# Antibody recognition of a leucine rich repeat variant from Demequina

The target, a leucine rich repeat variant from Demequina, whose residues carry no prefix: MRLLARDRRAEVRAAVAASTTIPDDLALELLADRSAVVRWSLLTMRDGDLRFARALVDDPDEMNRAHARFMLFQAGERAEH

The starting antibody Fv, numbered sequentially along its heavy (H:) and light (L:) chains: VH: QVQLVQSGAEVKKPGSSVKVSCKASGGTSRINVVSWVRQAPGQGLEWMGWINSTEGEPNYAQKFQGRVIITADESSNTAYMELNSLKSEDTAVYYCAKRKYNSDNDPVSPNSRSSIIWGQGTMVTVSS VL: DIVLTQTPLSLPVSLGDQASISCRSSQSLLYPFYSNLLHWYLQKPGQSPKLLIYKAFIRASGVPDRFSGSGSGTDFTLKISRVEAEDLGVYFCSQGMLGETATFGAGTKLELK

In silico complex, binder last:
Amino acid sequence: MRLLARDRRAEVRAAVAASTTIPDDLALELLADRSAVVRWSLLTMRDGDLRFARALVDDPDEMNRAHARFMLFQAGERAEH
Amino acid sequence: QVQLVQSGAEVKKPGSSVKVSCKASGGTSRINVVSWVRQAPGQGLEWMGWINSTEGEPNYAQKFQGRVIITADESSNTAYMELNSLKSEDTAVYYCAKRKYNSDNDPVSPNSRSSIIWGQGTMVTVSS
Amino acid sequence: DIVLTQTPLSLPVSLGDQASISCRSSQSLLYPFYSNLLHWYLQKPGQSPKLLIYKAFIRASGVPDRFSGSGSGTDFTLKISRVEAEDLGVYFCSQGMLGETATFGAGTKLELK
Repeated sequence: MRLLARDRRAEVRAAVAASTTIPDDLALELLADRSAVVRWSLLTMRDGDLRFARALVDDPDEMNRAHARFMLFQAGERAEH
Repeated sequence: QVQLVQSGAEVKKPGSSVKVSCKASGGTSRINVVSWVRQAPGQGLEWMGWINSTEGEPNYAQKFQGRVIITADESSNTAYMELNSLKSEDTAVYYCAKRKYNSDNDPVSPNSRSSIIWGQGTMVTVSS
Repeated sequence: DIVLTQTPLSLPVSLGDQASISCRSSQSLLYPFYSNLLHWYLQKPGQSPKLLIYKAFIRASGVPDRFSGSGSGTDFTLKISRVEAEDLGVYFCSQGMLGETATFGAGTKLELK
């Protein structure tokens, strides 16, 4: 899993991000991934852990940003800084 | 661990009202988004509505629009459901439920899956 | 109004059997930027419902891997690979955002033959 998390192909790294069995430190490392698809996989597959929505509430990708804010709204948290 | 603790059973006459409370206790969980569901004896589950405590404005199932009032008090960590103009067909167990988030606990867990916490249920009997 | 139709309404089994329960939705539950918003609950006698599967496939926290969900759009299935005594009860499917809006199916009673 750790080798695949550093693969050049975003779809491979997104598949790692989508796995809920990877270590927590690896999941947090992938939050800094340059691909919006990888960050989106983290966000959507970890919807029970608001740390990921909080990290992506101001994400440069519009879809990630909108979804992260929606997740925080559903959780009863403020979506804005 | 976080629990939803509901108020006790009630016996009501037709035409009266009932107000059921649902308090989040244990852990760090807050009343934020709470749903209300009822179950008549021997019957299935029936959604009544929900509230987001930060918004203050509830959403109701159309069947209950005009008869149900759902509120929340963040300071007491308690949600309420009031059902007016009670009829015998309103005899049911009333449940509150909320989504449990992993981040509601202090220790970080590698398991990122969610759950739903249900109250123990409140039996409301409407008898003539 | 979304209608969820469960089949069968009663499912008699022996312990160790595989069980399969169907839920059909009157509208697609697959949203463009989300998974399918279809969930499964178990209610044991005298207890509150318990979430088993959410978003069609994802086992809730603490749910054993003998439970699995499949399907997309309008047709969904819950499977139990080997039924144990603690699995007996009524299974409900539900639609909507988890923890908010929900329509429930009528239920499927899993019971011993």

All structures and binding outcomes described here are computed, and none is measured.

## Trial 1: H:N102D

H:N102, in CDR-H3, rests against the target's loop residues G48 and D49 and shares a backbone hydrogen bond with G48. Swap in H:N102D and the antibody ends up a weaker predicted binder, so the starting design remains the parent sequence, the best so far and the basis for the next mutation.

The variant has no reliable pose. A likely reason for the loss is that aspartate, though shaped like asparagine, brings a negative charge beside D49.

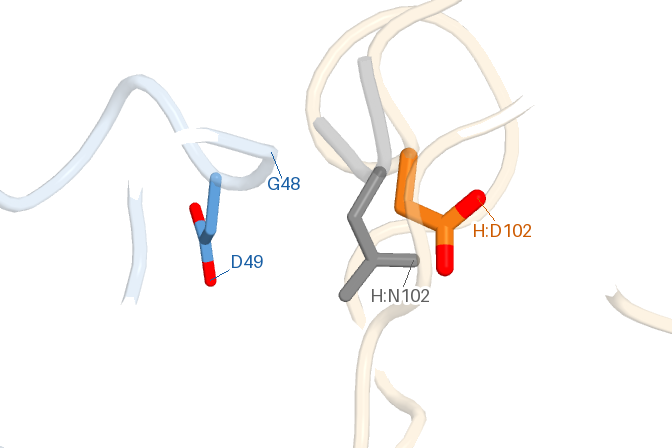
H:N102D beside G48 and D49, with the old side chain gray, the new one orange and target residues blue. These views use one predicted model apiece and draw its polar contacts as dashes; the discussion ignores those that don't recur across predictions.

## Trial 2: H:R99Y+H:Y101I

Also in CDR-H3, H:R99 forms a salt bridge with D47, while H:Y101 lies against G48, L50 and A75. With H:R99Y+H:Y101I, the antibody is predicted to bind far less avidly, and the pair is dropped.

Its placement on the target is uncertain. Tyrosine cannot supply the positive charge and isoleucine lacks the broad ring, so either mutation could be responsible.

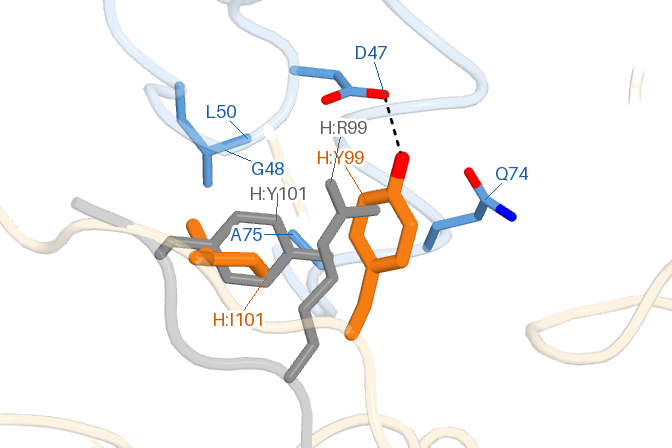
H:R99Y and H:Y101I with target residues D47, G48, L50, Q74 and A75.

## Trial 3: H:N52T+L:I58Y

H:N52, in CDR-H2, hydrogen-bonds to the backbone of F73, and L:I58, in CDR-L2, just grazes M45. Predicted affinity after H:N52T+L:I58Y is reduced, and the parent sequence stands.

No dependable pose emerges. Threonine may be too short to reach the backbone, or tyrosine too bulky beside M45.

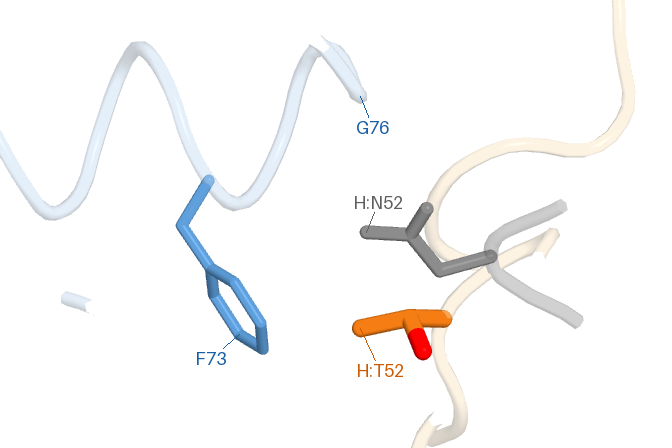
H:N52T near target residues F73 and G76.

## Trial 4: H:S112Q+H:S114R

In CDR-H3, H:S112 touches R46 and bonds backbone to backbone with G48, which H:S114 only brushes. Swap in H:S112Q+H:S114R and the model gives a weaker binder. Neither mutation is kept.

The new contacts are unresolved. Both side chains grow, and crowding against the target loop may outweigh any attraction between arginine and the nearby aspartates.

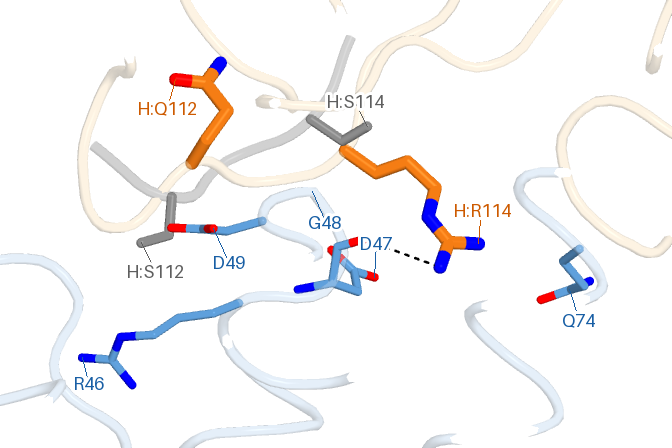
H:S112Q and H:S114R with target residues R46 to D49 and Q74.

## Trial 5: H:S103Y+L:Y54H

H:S103, in CDR-H3, scarcely reaches R54, whereas the framework residue L:Y54 hydrogen-bonds to D47. With H:S103Y+L:Y54H, the antibody may well bind less avidly, according to the model, and both are set aside.

Without a trustworthy pose the cause stays open. The shorter histidine might miss D47, or the added tyrosine might not fit.

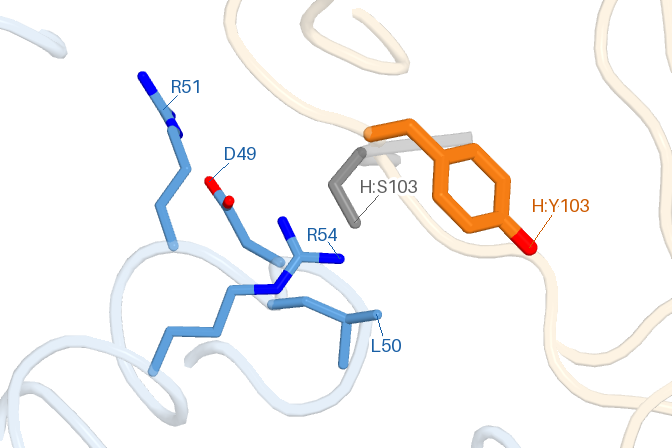
H:S103Y near target residues D49, L50, R51 and R54.

## Trial 6: H:R99E

This mutation reverses the charge of H:R99, the salt-bridge partner of D47. Computed affinity after H:R99E is sharply reduced, so arginine stays.

The variant cannot be placed with confidence. Glutamate presumably turns attraction to D47 into repulsion, and because it is the only change, the loss can be assigned to this position.

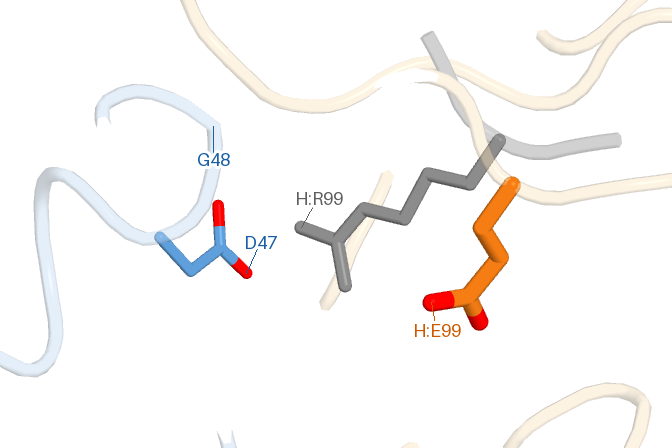
H:R99E beside target residues D47 and G48.

## Trial 7: L:M97N

L:M97, in CDR-L3, leans on F70 in a target helix. Swap in L:M97N and the expected result is a weaker binder, leaving the parent sequence as it is.

No firm pose is available. Methionine's flexible, nonpolar chain suits an aromatic face, which a short polar amide probably covers poorly.

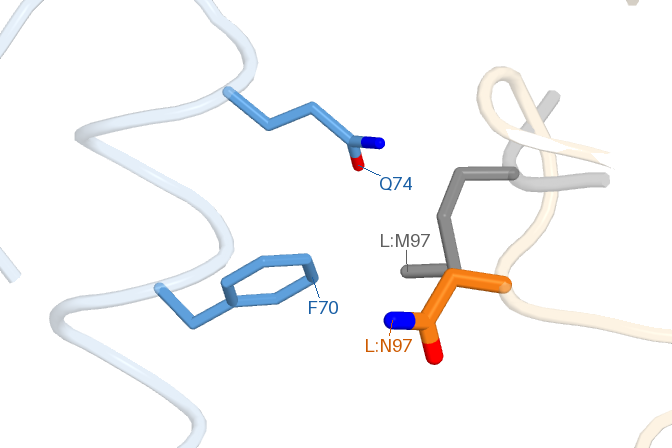
L:M97N with target residues F70 and Q74.

## Trial 8: H:E55N+H:Y101F+L:F33Y

H:E55, in CDR-H2, touches F73; H:Y101 covers G48, L50 and A75; and L:F33, in CDR-L1, meets M63. With H:E55N+H:Y101F+L:F33Y, the antibody is predicted to bind more avidly, and it becomes the parent sequence.

H:N55 hydrogen-bonds to the backbone of A79, and H:N52 moves its bond there from F73. H:F101 keeps the old ring's partners and adds Q74. L:Y33 lies against V37 and W40 and hydrogen-bonds to D61, a bond that phenylalanine's side chain cannot make. Better-placed polar groups plausibly explain the gain, though no single mutation can take the credit.

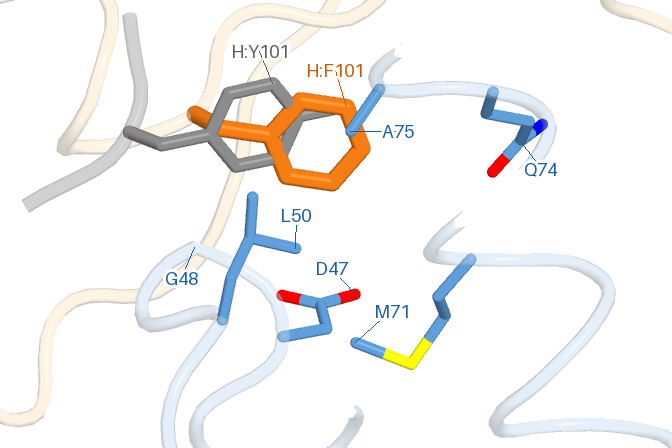
H:Y101F among target residues D47, G48, L50, M71, Q74 and A75.

## Trial 9: H:S114N

In the new parent sequence, H:S114 sits against D47 and hydrogen-bonds to it through both backbone and side chain. Modelled affinity after H:S114N is reduced, and serine is retained.

The pose shifts, and H:N114 only skims M45, D47 and G48. H:N102 gains bonds to D49 and the backbone of L50, evidently without making up the difference. The position seems to need a side chain small enough to approach D47 closely.

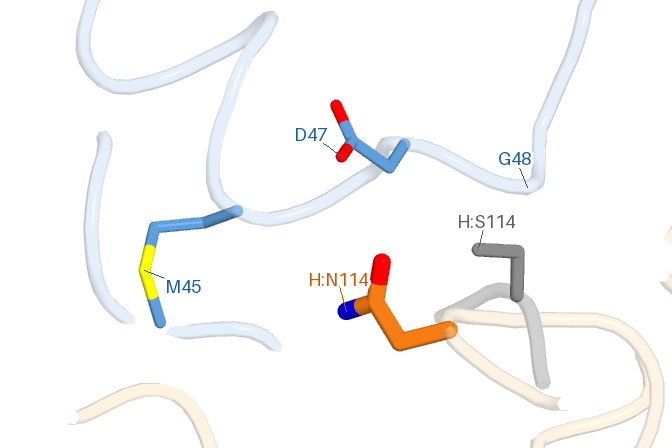
H:S114N near target residues M45, D47 and G48.

## Trial 10: H:F101M+H:S114H+L:L98Q

H:F101 contacts G48, L50, Q74 and A75, H:S114 holds D47, and the backbone of L:L98, in CDR-L3, hydrogen-bonds to Q74. Swap in H:F101M+H:S114H+L:L98Q and the antibody ends up a much weaker predicted binder. All three are discarded.

The model settles on no clear pose. Losing the flat ring and enlarging the serine are both plausible causes. The part played by L:L98Q is harder to judge, since a backbone bond need not depend on the side chain.

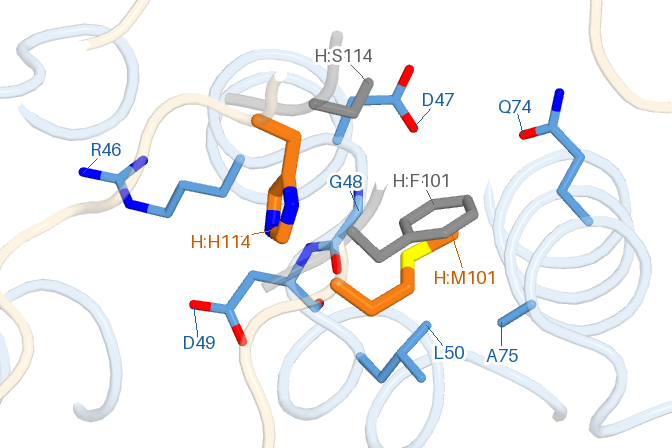
H:F101M and H:S114H with target residues R46 to L50, Q74 and A75.

## Trial 11: H:V33F+H:S114Y

H:V33, in CDR-H1, nestles against F73 and Q74, while H:S114 is bonded to D47. With H:V33F+H:S114Y, the antibody is expected to bind less avidly, and the parent sequence is unchanged.

H:F33 reaches the same residues as valine. H:Y114 still touches D47 but makes neither of serine's hydrogen bonds, and H:N111 loses a bond to D24. Although H:R99 gains a bond to the backbone of D47, the rings appear to add bulk at the expense of polar fit.

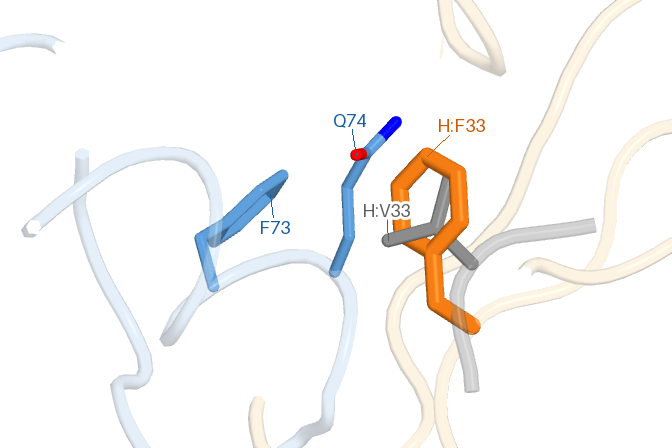
H:V33F beside target residues F73 and Q74.

## Trial 12: H:R99N+L:S35V

In the parent sequence, H:R99 hydrogen-bonds to Q74, and L:S35, in CDR-L1, to W40. Predicted affinity after H:R99N+L:S35V is greatly reduced, and neither goes forward.

The new contacts cannot be read reliably. Valine has no hydroxyl to offer W40, and asparagine lacks arginine's reach and charge. The large loss matches the other replacements of H:R99, though valine may contribute.

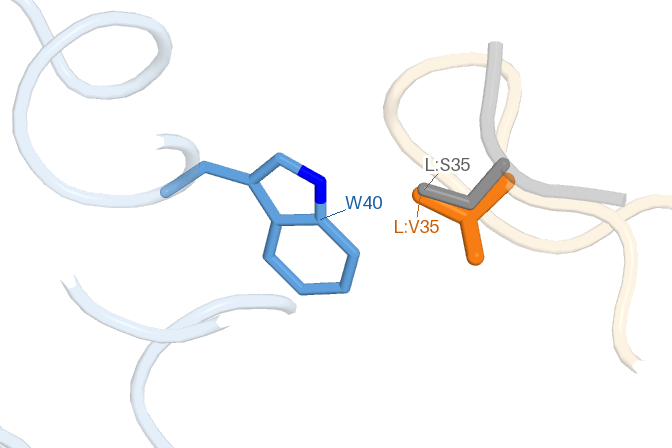
L:S35V beside target residue W40, with the variant laid onto the pose of the parent sequence.

## Trial 13: H:V33A+L:S35T

H:V33 contacts F73 and Q74, and L:S35 bonds to W40. Swap in H:V33A+L:S35T and the model gives a stronger binder, which becomes the parent sequence.

H:A33 keeps only Q74, and L:T35 preserves the bond to W40. Elsewhere H:F101 settles against M71, L:Y54 against D47 and L:M97 against F70, while H:N52 loses its bond to A79. The smaller alanine may let the surfaces seat more closely, and threonine adds a methyl group without giving up the hydroxyl. Their effects are not separated.

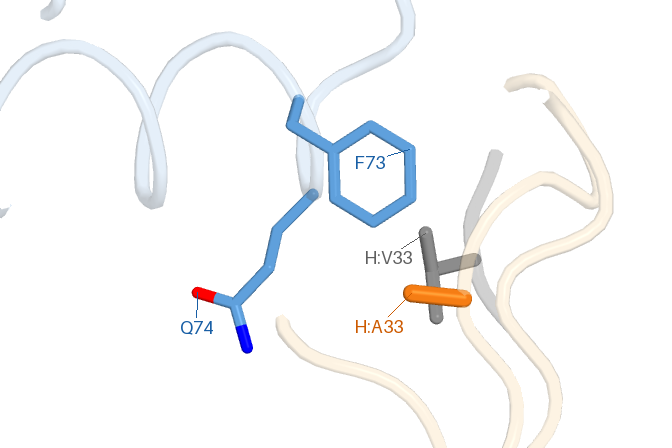
H:V33A beside target residues F73 and Q74.

## Trial 14: L:Y33K

L:Y33 now spans V37, W40, D61 and M63 and hydrogen-bonds to D61. With L:Y33K, the antibody may well bind less avidly, by the model's estimate, so tyrosine stays.

L:K33 touches W40 and M63 but loses V37 and D61, forming no salt bridge despite its charge. This largely nonpolar patch apparently prefers a rigid ring with a polar tip to a flexible cation.

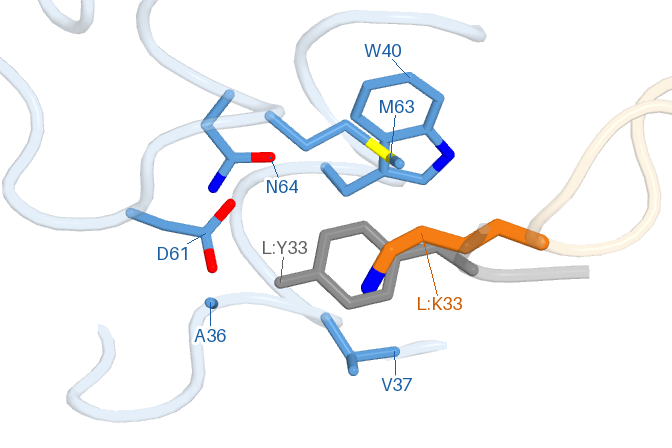
L:Y33K among target residues A36, V37, W40, D61, M63 and N64.

## Trial 15: L:P32G

L:P32, in CDR-L1, rests on M63. Computed affinity after L:P32G is improved, and the mutation joins the parent sequence.

Glycine itself only grazes W40 and M63, but its neighbour L:Y31 gains a hydrogen bond to the target's H67. Farther away, H:N102 bonds to D49 and H:N55 meets F73, while H:F101 leaves M71 and H:S114 loses its backbone bond to D47. The benefit is probably indirect, as removing proline's ring frees the loop to adjust.

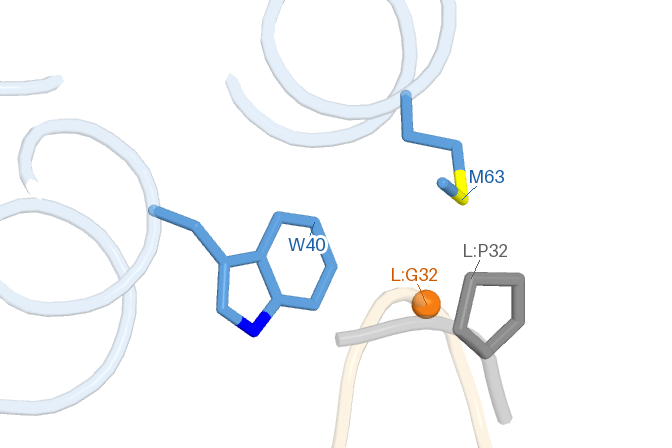
L:P32G near target residues W40 and M63.

## Trial 16: H:N52V+H:S112H+L:Y31L

H:N52 touches F73 and bonds to its backbone, H:S112 lightly brushes R46, G48 and D49, and L:Y31 lies against W40 and H67, bonding to the latter. Swap in H:N52V+H:S112H+L:Y31L and the antibody ends up a far weaker predicted binder. None is carried forward.

H:V52 and L:L31 still touch F73 and W40 respectively, but both hydrogen bonds vanish. H:H112 contacts R46 and bonds to D49 and the backbone of G48. These gains seem not to offset the lost polar contacts, although histidine may carry a cost of its own.

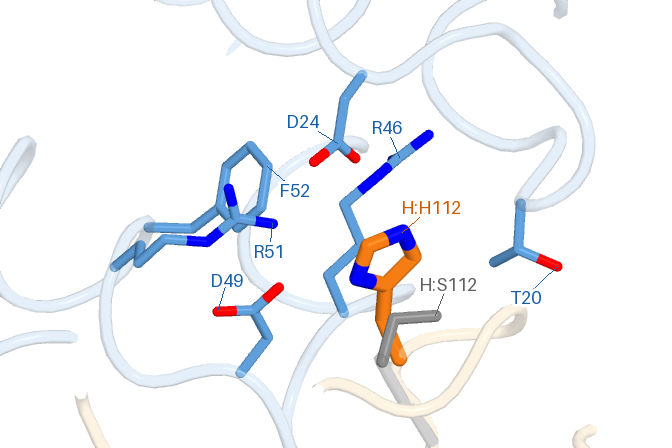
H:S112H with target residues T20, D24, R46, D49, R51 and F52.

## The resulting design

The best design comes from trial 15 and carries H:V33A+H:E55N+H:Y101F+L:P32G+L:F33Y+L:S35T. It is predicted to bind far better than the starting antibody, with a confidently modelled interface.

Its sequence: VH: QVQLVQSGAEVKKPGSSVKVSCKASGGTSRINAVSWVRQAPGQGLEWMGWINSTNGEPNYAQKFQGRVIITADESSNTAYMELNSLKSEDTAVYYCAKRKFNSDNDPVSPNSRSSIIWGQGTMVTVSS VL: DIVLTQTPLSLPVSLGDQASISCRSSQSLLYGYYTNLLHWYLQKPGQSPKLLIYKAFIRASGVPDRFSGSGSGTDFTLKISRVEAEDLGVYFCSQGMLGETATFGAGTKLELK

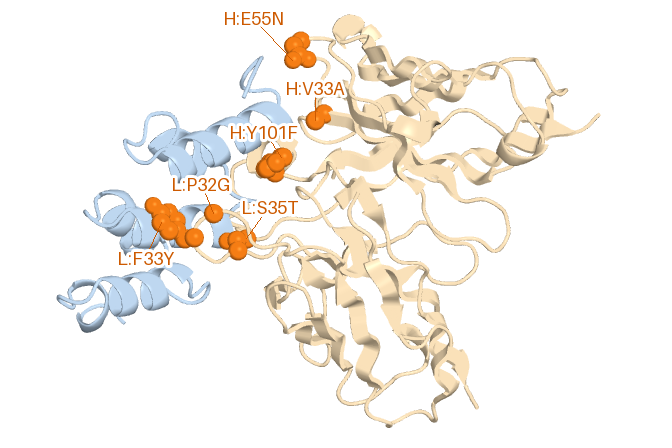
The whole final complex, with the target pale blue, the antibody pale orange and side chains that differ from the start as orange spheres.

## What this target wants from a binder

At the acidic loop from D47 to D49, the predictions favor positive charge and neutral hydrogen-bonding groups. H:R99 and L:K55 form salt bridges with D47, L:Y54 hydrogen-bonds to it, and a small serine fits beside it at H:114. Asparagine at H:102 engages G48, D49 and L50.

From F70 to A79, they favor nonpolar packing edged by amides: phenylalanine at H:101, methionine at L:97, a small residue at H:33, and asparagines at H:52 and H:55 to bond to the target's backbone. Of these, only L:97 is tested alone.

Around W40, D61 and H67, they favor hydroxyl-bearing side chains on an adaptable CDR-L1, with tyrosines at L:31 and L:33, threonine at L:35 and glycine at L:32.

The changes to avoid, by these predictions, are replacing H:R99, placing acids beside the acidic loop, enlarging H:S114, and trading hydrogen-bonding side chains at H:52, L:31 or L:35 for purely nonpolar ones.